Q: The target is a bacterial hemerythrin-like metal-binding protein, with this sequence: MALISWNESLSVGVDTFDDQHKVLIGHLNALHDAMRNGKSNEIITKVLDGLVKYTVYHFTSEEKAFEQYDYPDADKHKAEHQFFTQKAIDLQKQFQAGKLFISVDVLNFLMDWVQNHILGSDAAYRSFFAGKTVKAEE

The starting minibinder is: SLTERERRRREFARRQLPIFERFLRDSEERLRDHIRENFEDDDDDGDGSDAERAAAIMLLELRKMYIAMLRARVARLRAILA

The predicted pose of the binder on its target:
Amino acid sequence: MALISWNESLSVGVDTFDDQHKVLIGHLNALHDAMRNGKSNEIITKVLDGLVKYTVYHFTSEEKAFEQYDYPDADKHKAEHQFFTQKAIDLQKQFQAGKLFISVDVLNFLMDWVQNHILGSDAAYRSFFAGKTVKAEE
Amino acid sequence: SLTERERRRREFARRQLPIFERFLRDSEERLRDHIRENFEDDDDDGDGSDAERAAAIMLLELRKMYIAMLRARVARLRAILA
């Protein structure tokens, strides 16, 4: 899948997280576009850094809501977050050290992972957060 | 009969299990394809760059680790429904 277009099937029923998912998808699409258009390593580094930083922000936002409301499945969800975050950081480090080429296939894996995470694990908290207030992390 | 909390937990697992089973099947297929395309080619005289080889190895590792996580999730959901 070359680019992720937001659609309502990706909604998790929480406006704050839907908005954050849209921003995260934007970072993934920007990285995809930079790679496909052969942008410089300096540009790809900046885009990848933005993706990693926003991933950490978004996952932290979800995890704080899990803690605030005592979401029963929080530990399993956080384990998925830890997996993706660590692998994104590892990718970033190896790319910046010149040890790794970011292939389209690696990027497509990251995009598939994020979509599956939203459609599976994030969708699972829809009914739990119904009627609960979730505010954006500042 | 099941308690109300056990009933809700089982209903949640019934909704989630087929979703994660599909993710697992798709991921296993993509792993098999990746191995075939990058590691089972008998013509290993390819002059791909070290960075391209590193990317193929990294993706192999990523897919295997993700599959392990999906298998654990599927096993937990199945245990809830057992």
């Amino acid at each position: 899948m070359a680019l992720i277009s937001w659609n309502e099937s990706l909604s998790v029923g929480v406006d704050t997280f839907d908005d954050q998912h849209k921003v995260l998808i934007g970072h993934l699409n920007a990285l995809h576009d930079a790679m496909r258009n052969g942008k410089s390593n300096e540009i790809i580094t900046k885009v990848l850094d933005g993706l990693v930083k926003y991933t950490v922000y978004h996952f932290t936002s979800e995890e704080k809501a899990f803690e605030q409301y005592d979401y029963p499945d929080a530990d399993k969800h956080k384990a998925e977050h830890q997996f993706f975050t660590q692998k994104a950081i590892d990718l970033q480090k190896q790319f910046q050290a010149g040890k790794l080429f970011i292939s389209v296939d690696v990027l497509n894996f990251l995009m598939d992972w994020v979509q599956n995470h939203i459609l599976g694990s994030d969708a699972a908290y829809r009914s739990f957060f119904a009627g609960k207030t979730v505010k954006a992390e500042e | 009969s099941l308690t109300e909390r056990e009933r809700r937990r089982r209903e949640f697992a019934r909704r989630q299990l087929p979703i994660f089973e599909r993710f697992l099947r798709d991921s296993e297929e993509r792993l098999r394809d990746h191995i075939r395309e990058n590691f089972e080619d008998d013509d290993d005289d390819g002059d791909g760059s070290d960075a391209e080889r590193a990317a193929a190895i990294m993706l192999l590792e990523l897919r295997k680790m993700y599959i392990a996580m999906l298998r654990a999730r599927v096993a937990r959901l199945r245990a809830i429904l057992a």

A: All structures and effects on binding here come from computational prediction, not from measurement.

Q: The first step makes Phe20Ile in the binder's first helix and Met58Ile, Leu62Ile and Arg76Lys in its second. What happens?

A: It is predicted to impair binding severely. Binder Phe20 originally rests on target Gly120, Met58 on target Leu91 and Leu100, and Leu62 on target Lys87 and Phe109. Isoleucine branches near the backbone and may fit these sites poorly, but no reliable complex emerges to show it.

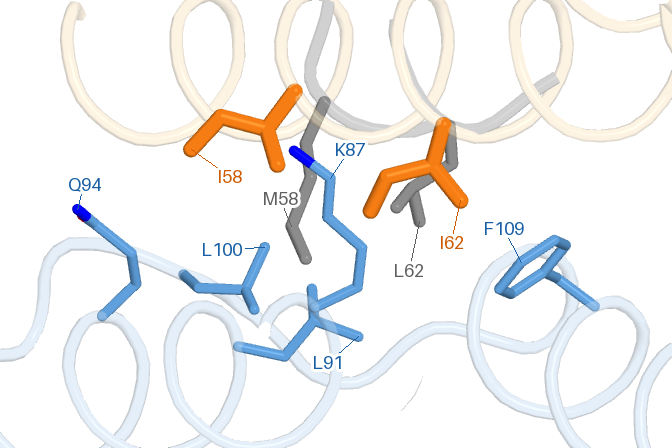
Leu62Ile and Met58Ile near target Lys87, Leu91, Leu100 and Phe109, with old side chains gray, new ones orange and target residues blue. These views use one predicted model apiece and draw its polar contacts as dashes; only those that persist from model to model count as bonds in the text.

Q: What about Ala55Leu, Leu62Val and Tyr66Asn in the starting design?

A: These too are predicted to impair binding greatly, leaving its geometry uncertain. Binder Tyr66 lies against target Phe83, Phe109 and Trp113, an aromatic patch that small, polar asparagine probably cannot cover, though the other substitutions may contribute.

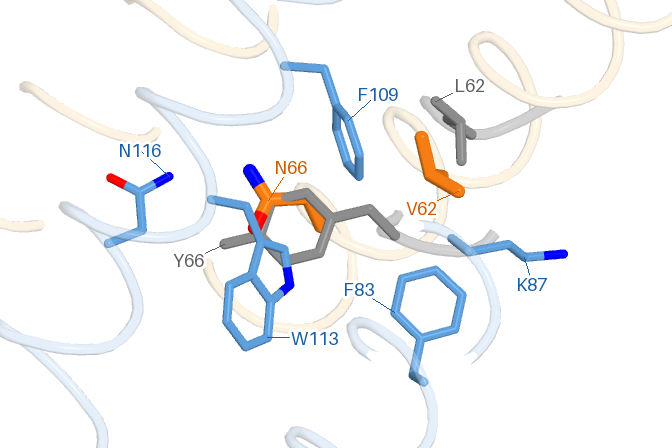
Leu62Val and Tyr66Asn beside target Phe83, Phe109 and Trp113.

Q: And Ala51Phe, Ala55His and Arg63Lys?

A: The set is predicted to impair binding. Both new rings reach the target loop around Leu100 and Phe101, and binder Lys63 trades packing on target Phe109 for a salt bridge to target Asp105. Binder Leu59 also loses Phe109, so the added bulk may be unsettling the helix.

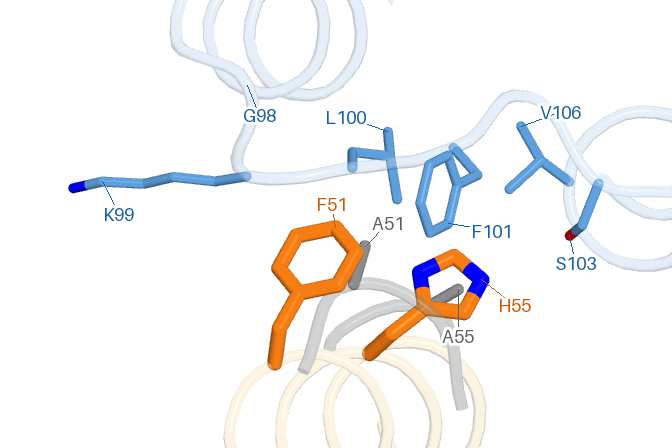
Ala55His and Ala51Phe at the target loop from Gly98 to Phe101.

Q: What does Phe23Ile do alone?

A: It is predicted to improve binding and becomes the running best. Binder Phe23 spans target Asn116, Leu119 and Gly120, whereas isoleucine touches only Asn116. The smaller side chain may let the first helix settle: binder Phe12 gains target Ala123, Phe20 gains target Asn116, and Gln16 hydrogen-bonds to the backbone of target Leu119.

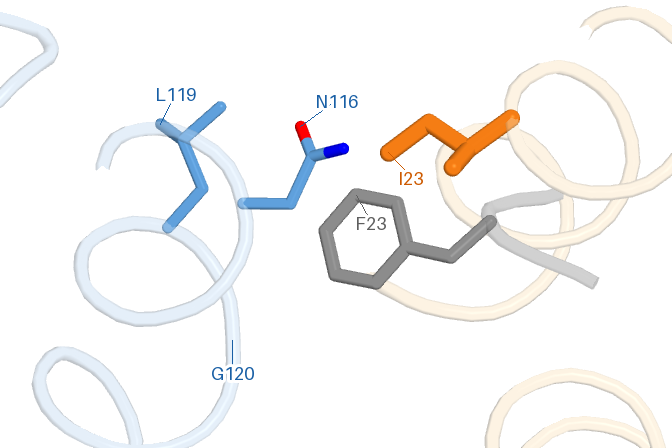
Phe23Ile facing target Asn116, Leu119 and Gly120.

Q: Building on that, how do Asp50Ala, Ala51Val and Ala54Asp fare?

A: A large impairment of binding is predicted. Binder Val51 still contacts target Leu100 and Phe101 but lacks alanine's backbone hydrogen bond to Phe101. Binder Ala50 and Asp54 offer the loop almost nothing. Losing that bond may matter, though its share is unknown.

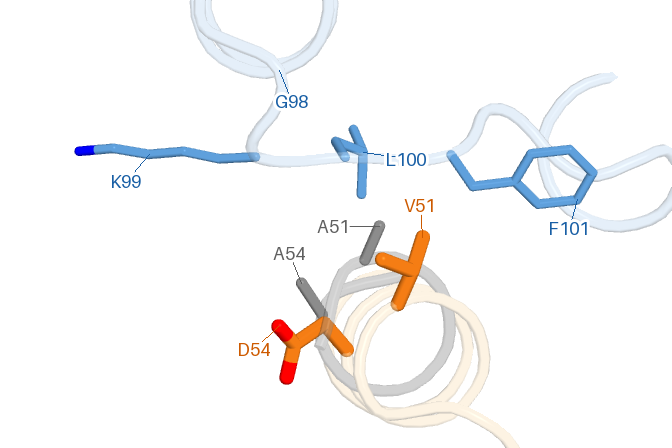
Ala51Val and Ala54Asp beside target Lys99, Leu100 and Phe101.

Q: Next come Asp26Asn, Ala55Ser, Met58Phe and Met69His.

A: Together they are predicted to improve binding, and all four enter the running best. Binder Phe58 keeps methionine's contacts with target Leu91 and Leu100 and adds Asp90 and Val106, plausibly filling a largely hydrophobic site better. Binder Ser55 hydrogen-bonds to the backbone of target Phe101, although Ala51 loses its own bond there. Binder His69 hydrogen-bonds to target Glu80, while Asn26 makes no lasting contact.

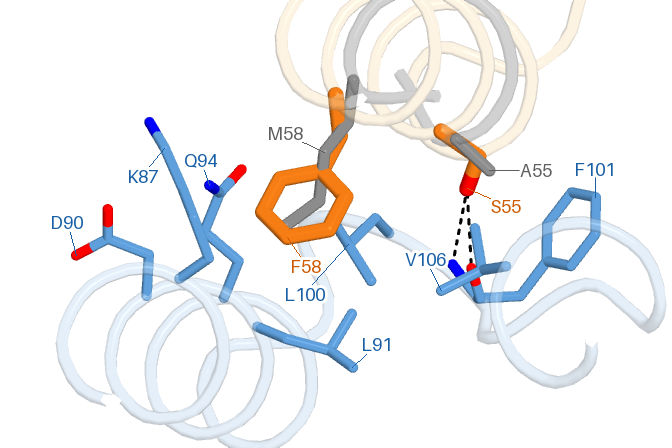
Met58Phe and Ala55Ser among target Leu91, Leu100, Phe101 and Val106.

Q: What follows from Gln16Val, Asp50Asn and Arg76Phe?

A: They are predicted to impair binding sharply. Binder Phe76 removes a positive charge beside target Lys76, which looks helpful. But valine cannot make binder Gln16's side-chain hydrogen bond to target Leu119, and binder Phe12 and Phe20 each lose a contact, suggesting a loosened first helix.

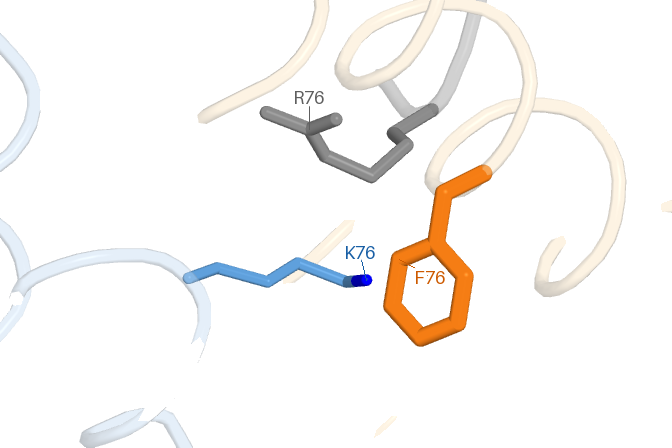
Arg76Phe next to target Lys76.

Q: How about Phe12Thr, Leu62Phe and Tyr66Arg?

A: Binding is predicted to be impaired. Binder Thr12 gives up the ring's packing on target Ala123 and Ala124, and Arg66 loses tyrosine's contact with target Phe109 and hydrogen bond to Asn116. Binder Phe62 reaches further, to target Phe83, Phe84 and Leu110, without rescuing the combination.

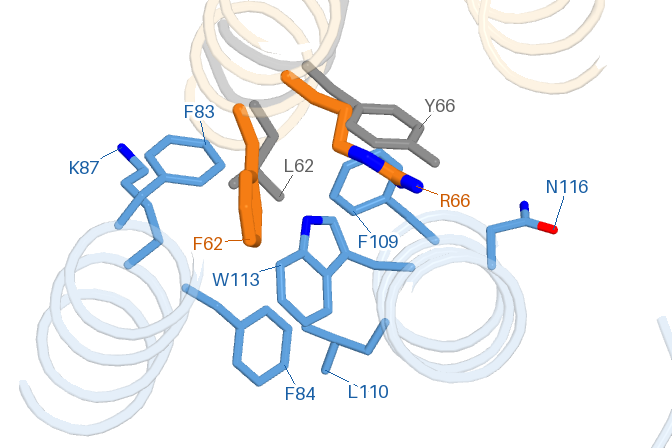
Leu62Phe and Tyr66Arg near target Phe83, Phe84, Phe109 and Trp113.

Q: And Phe12Tyr, Ala51Glu, Phe58Asn and Arg63Phe?

A: This step is predicted to impair binding heavily, with no dependable arrangement of the complex. Binder Ala51 and Phe58 both sit against target Leu100 in the running best, so charged or polar replacements plausibly suit that surface badly.

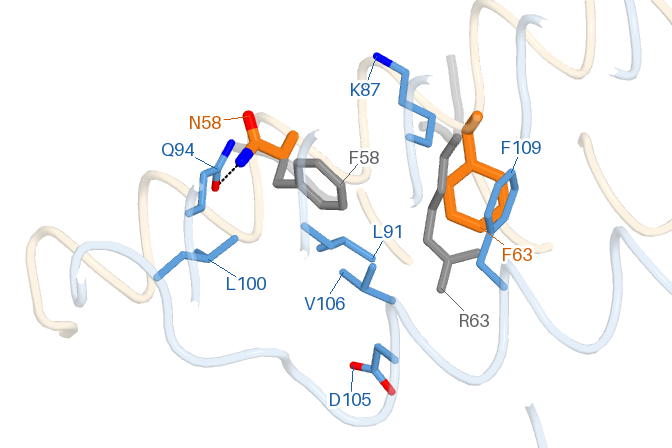
Phe58Asn and Arg63Phe with target Leu91, Leu100, Val106 and Phe109.

Q: What do Leu59Tyr, Arg63Tyr, Tyr66Met and Arg73Lys do?

A: They are predicted to impair binding greatly. Binder Tyr59 hydrogen-bonds to the backbone of target Phe101, and Tyr63 to target Asp105 and Asn108, but both positions leave target Phe109. The binder shifts, and its Phe58 loses target Asp90 and Val106. New polar bonds apparently cannot replace the original packing.

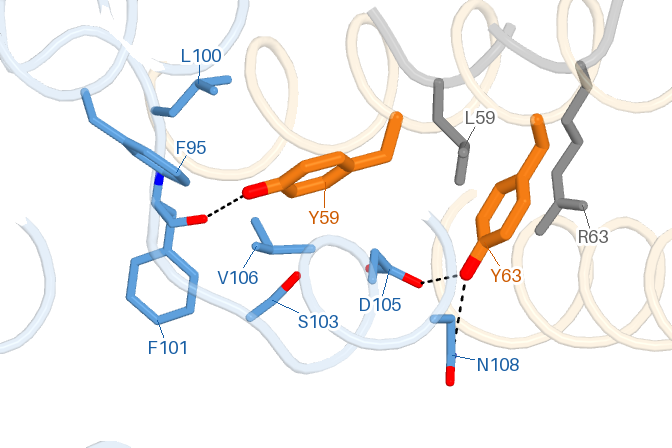
Leu59Tyr and Arg63Tyr near target Phe101, Asp105 and Asn108.

Q: What of Asp50Asn, Tyr66His and Arg76Ala?

A: The prediction is again strongly impaired binding. Binder His66 still touches target Phe109 and Trp113 but lacks tyrosine's hydrogen bond to Asn116, perhaps being too short. Binder Ala76 loses both the repulsion from target Lys76 and the packing against it. These modest changes do not fully explain the drop.

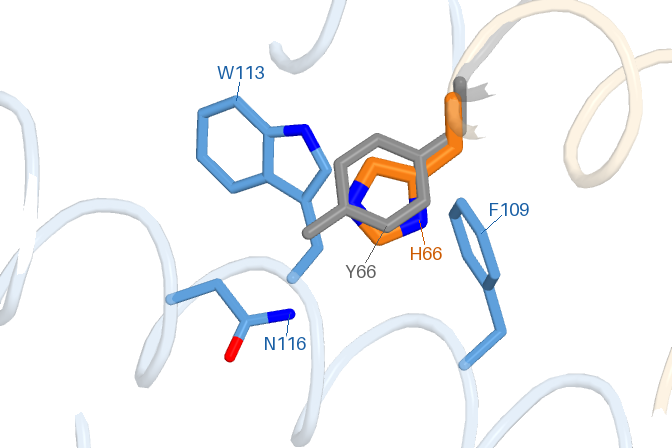
Tyr66His beside target Phe109, Trp113 and Asn116.

Q: Suppose Tyr66His comes with Glu52Asn, Leu59Met and Leu62Phe?

A: That is also predicted to impair binding greatly. Binder Asn52 and Met59 keep their predecessors' partners, and His66 hydrogen-bonds to target Trp113 instead of Asn116. Binder Phe62 again reaches target Phe84 and Leu110, while Phe58 loses target Val106 and Met65 loses target Lys87. The ring at 62 may be displacing its neighbors.

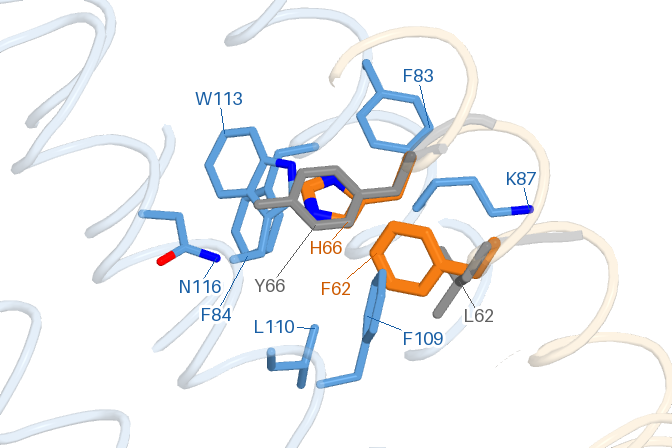
Leu62Phe and Tyr66His with target Phe84, Phe109, Leu110 and Trp113.

Q: What happens with Leu62Ala, Met65Ile and Arg73Tyr?

A: The trio is predicted to improve binding and joins the running best. Binder Ala62 still meets target Lys87 and Phe109, and Ile65 keeps target Phe83. Binder Tyr73 gives up a salt bridge to target Glu80 and a hydrogen bond to Ser121. Less bulk at 62 may allow a closer fit, since binder Ala51 regains its backbone bond to target Phe101 and Phe20 gains target Leu119, but no substitution is tested separately.

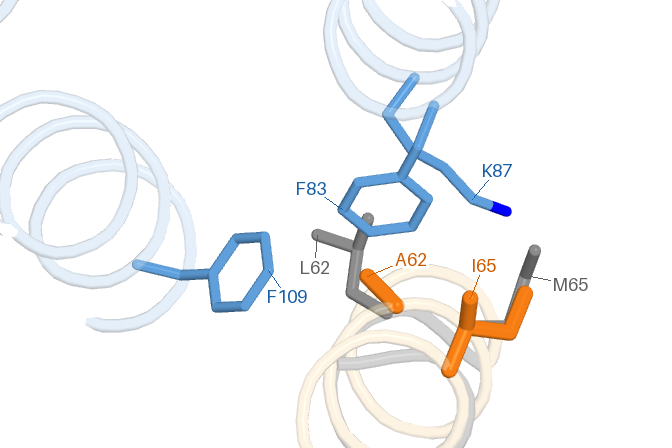
Leu62Ala and Met65Ile against target Phe83, Lys87 and Phe109.

Q: And Ser27Gln by itself?

A: Predicted binding is essentially unchanged, so serine stays. It has no stable target contact, and the longer glutamine only grazes target Phe109 and Asp112, probably too lightly to matter.

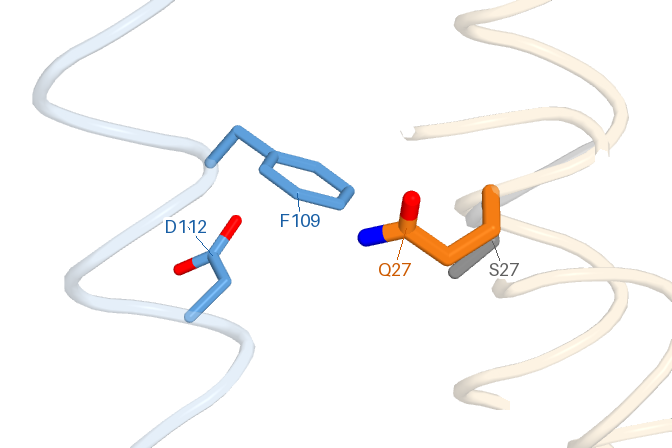
Ser27Gln near target Phe109 and Asp112.

Q: How do Ser55Leu, Ala62Trp and Tyr73His fare?

A: They are predicted to impair binding. Binder Leu55 packs against target Leu100, Phe101 and Val106 but forfeits serine's hydrogen bonds to Phe101 and Ser103. Binder Trp62 extends to target Phe84, Ala88 and Leu110, while the first helix loses contacts, again suggesting crowding. Position 73 contributes little contact either way.

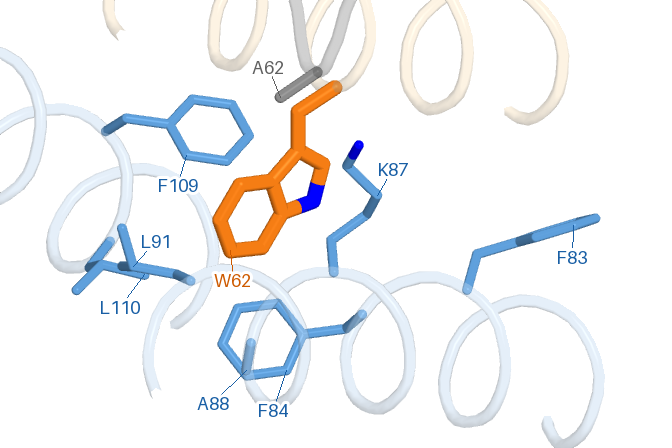
Ala62Trp among target Phe84, Lys87, Ala88, Phe109 and Leu110.

Q: What does Ala54Gly do?

A: It leaves predicted binding about the same and is not kept. The binder loses a methyl group that rests on target Leu100, a contact that seems dispensable. Its first helix also exchanges some partners, with no clear local cause.

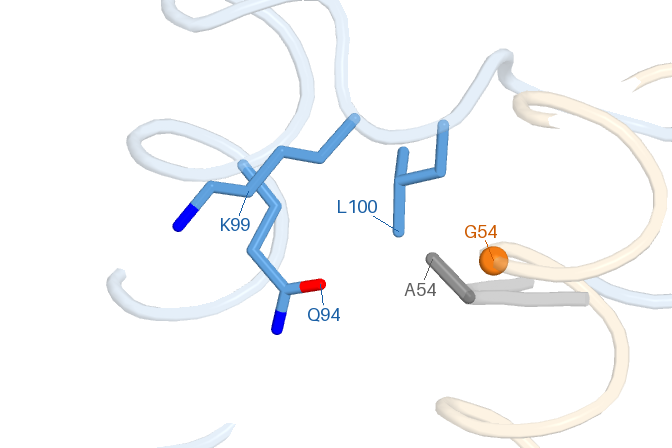
Ala54Gly beside target Lys99 and Leu100.

Q: And Phe20Trp, Ser55Glu, Ile65Glu and Tyr66Trp?

A: Little net change in binding is predicted, so the running best stands. Binder Glu65 gains a salt bridge to target Lys87. Binder Glu55 keeps a hydrogen bond to target Ser103 but sits near the like-charged Asp105. Binder Trp66 covers target Phe83 and Trp113 while losing Phe109 and Asn116, and Trp20 stays on target Gly120. Gains and losses may cancel.

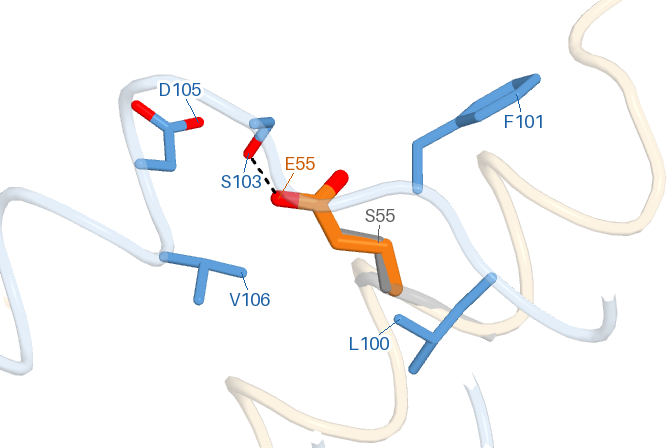
Ser55Glu near target Phe101, Ser103 and Asp105.

Q: Which design is best overall?

A: The one carrying Phe23Ile, Asp26Asn, Ala55Ser, Met58Phe, Leu62Ala, Met65Ile, Met69His and Arg73Tyr. It is predicted to bind far better than the start, through a confidently modelled interface: SLTERERRRREFARRQLPIFERILRNSEERLRDHIRENFEDDDDDGDGSDAERASAIFLLEARKIYIAHLRAYVARLRAILA

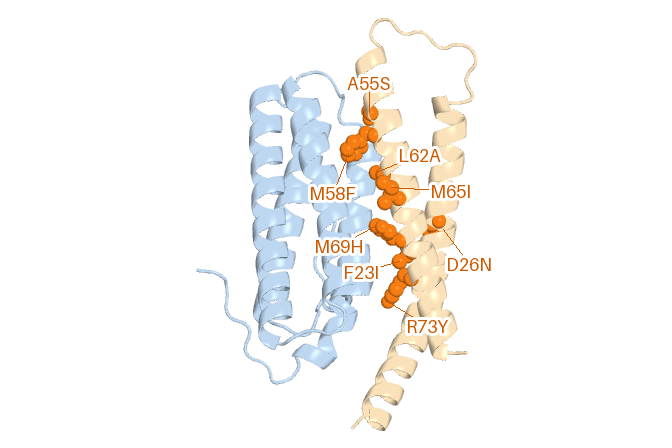
The whole final complex, with the target pale blue, the binder pale orange and side chains that differ from the start as orange spheres.

Q: What does this target want from a binder?

A: The predictions favor a hydrophobic second helix with bulk in particular places. Binder Phe58 covers target Leu91, Leu100 and Val106, Leu59 and Arg63 rest on target Phe109, and a large aromatic at 66 meets target Phe83 and Trp113. Between them, alanine suffices at 62. Along the target loop, small Ala51 and Ser55 supply hydrogen bonds to the Phe101 backbone.

On the binder's first helix, they favor isoleucine over phenylalanine at 23, rings at 12 and 20 against target Ala124 and Gly120, and Gln16 bonding to the backbone of target Leu119. Binder Arg30 and Glu61 add salt bridges to target Asp112 and Lys87.

They disfavor rings at binder position 62, larger residues at 51, and replacing the ring at 58 or 66 with something smaller. Those warnings come from combined substitutions, so each is tentative, but extra contacts repeatedly fail to improve predicted binding when existing ones are lost.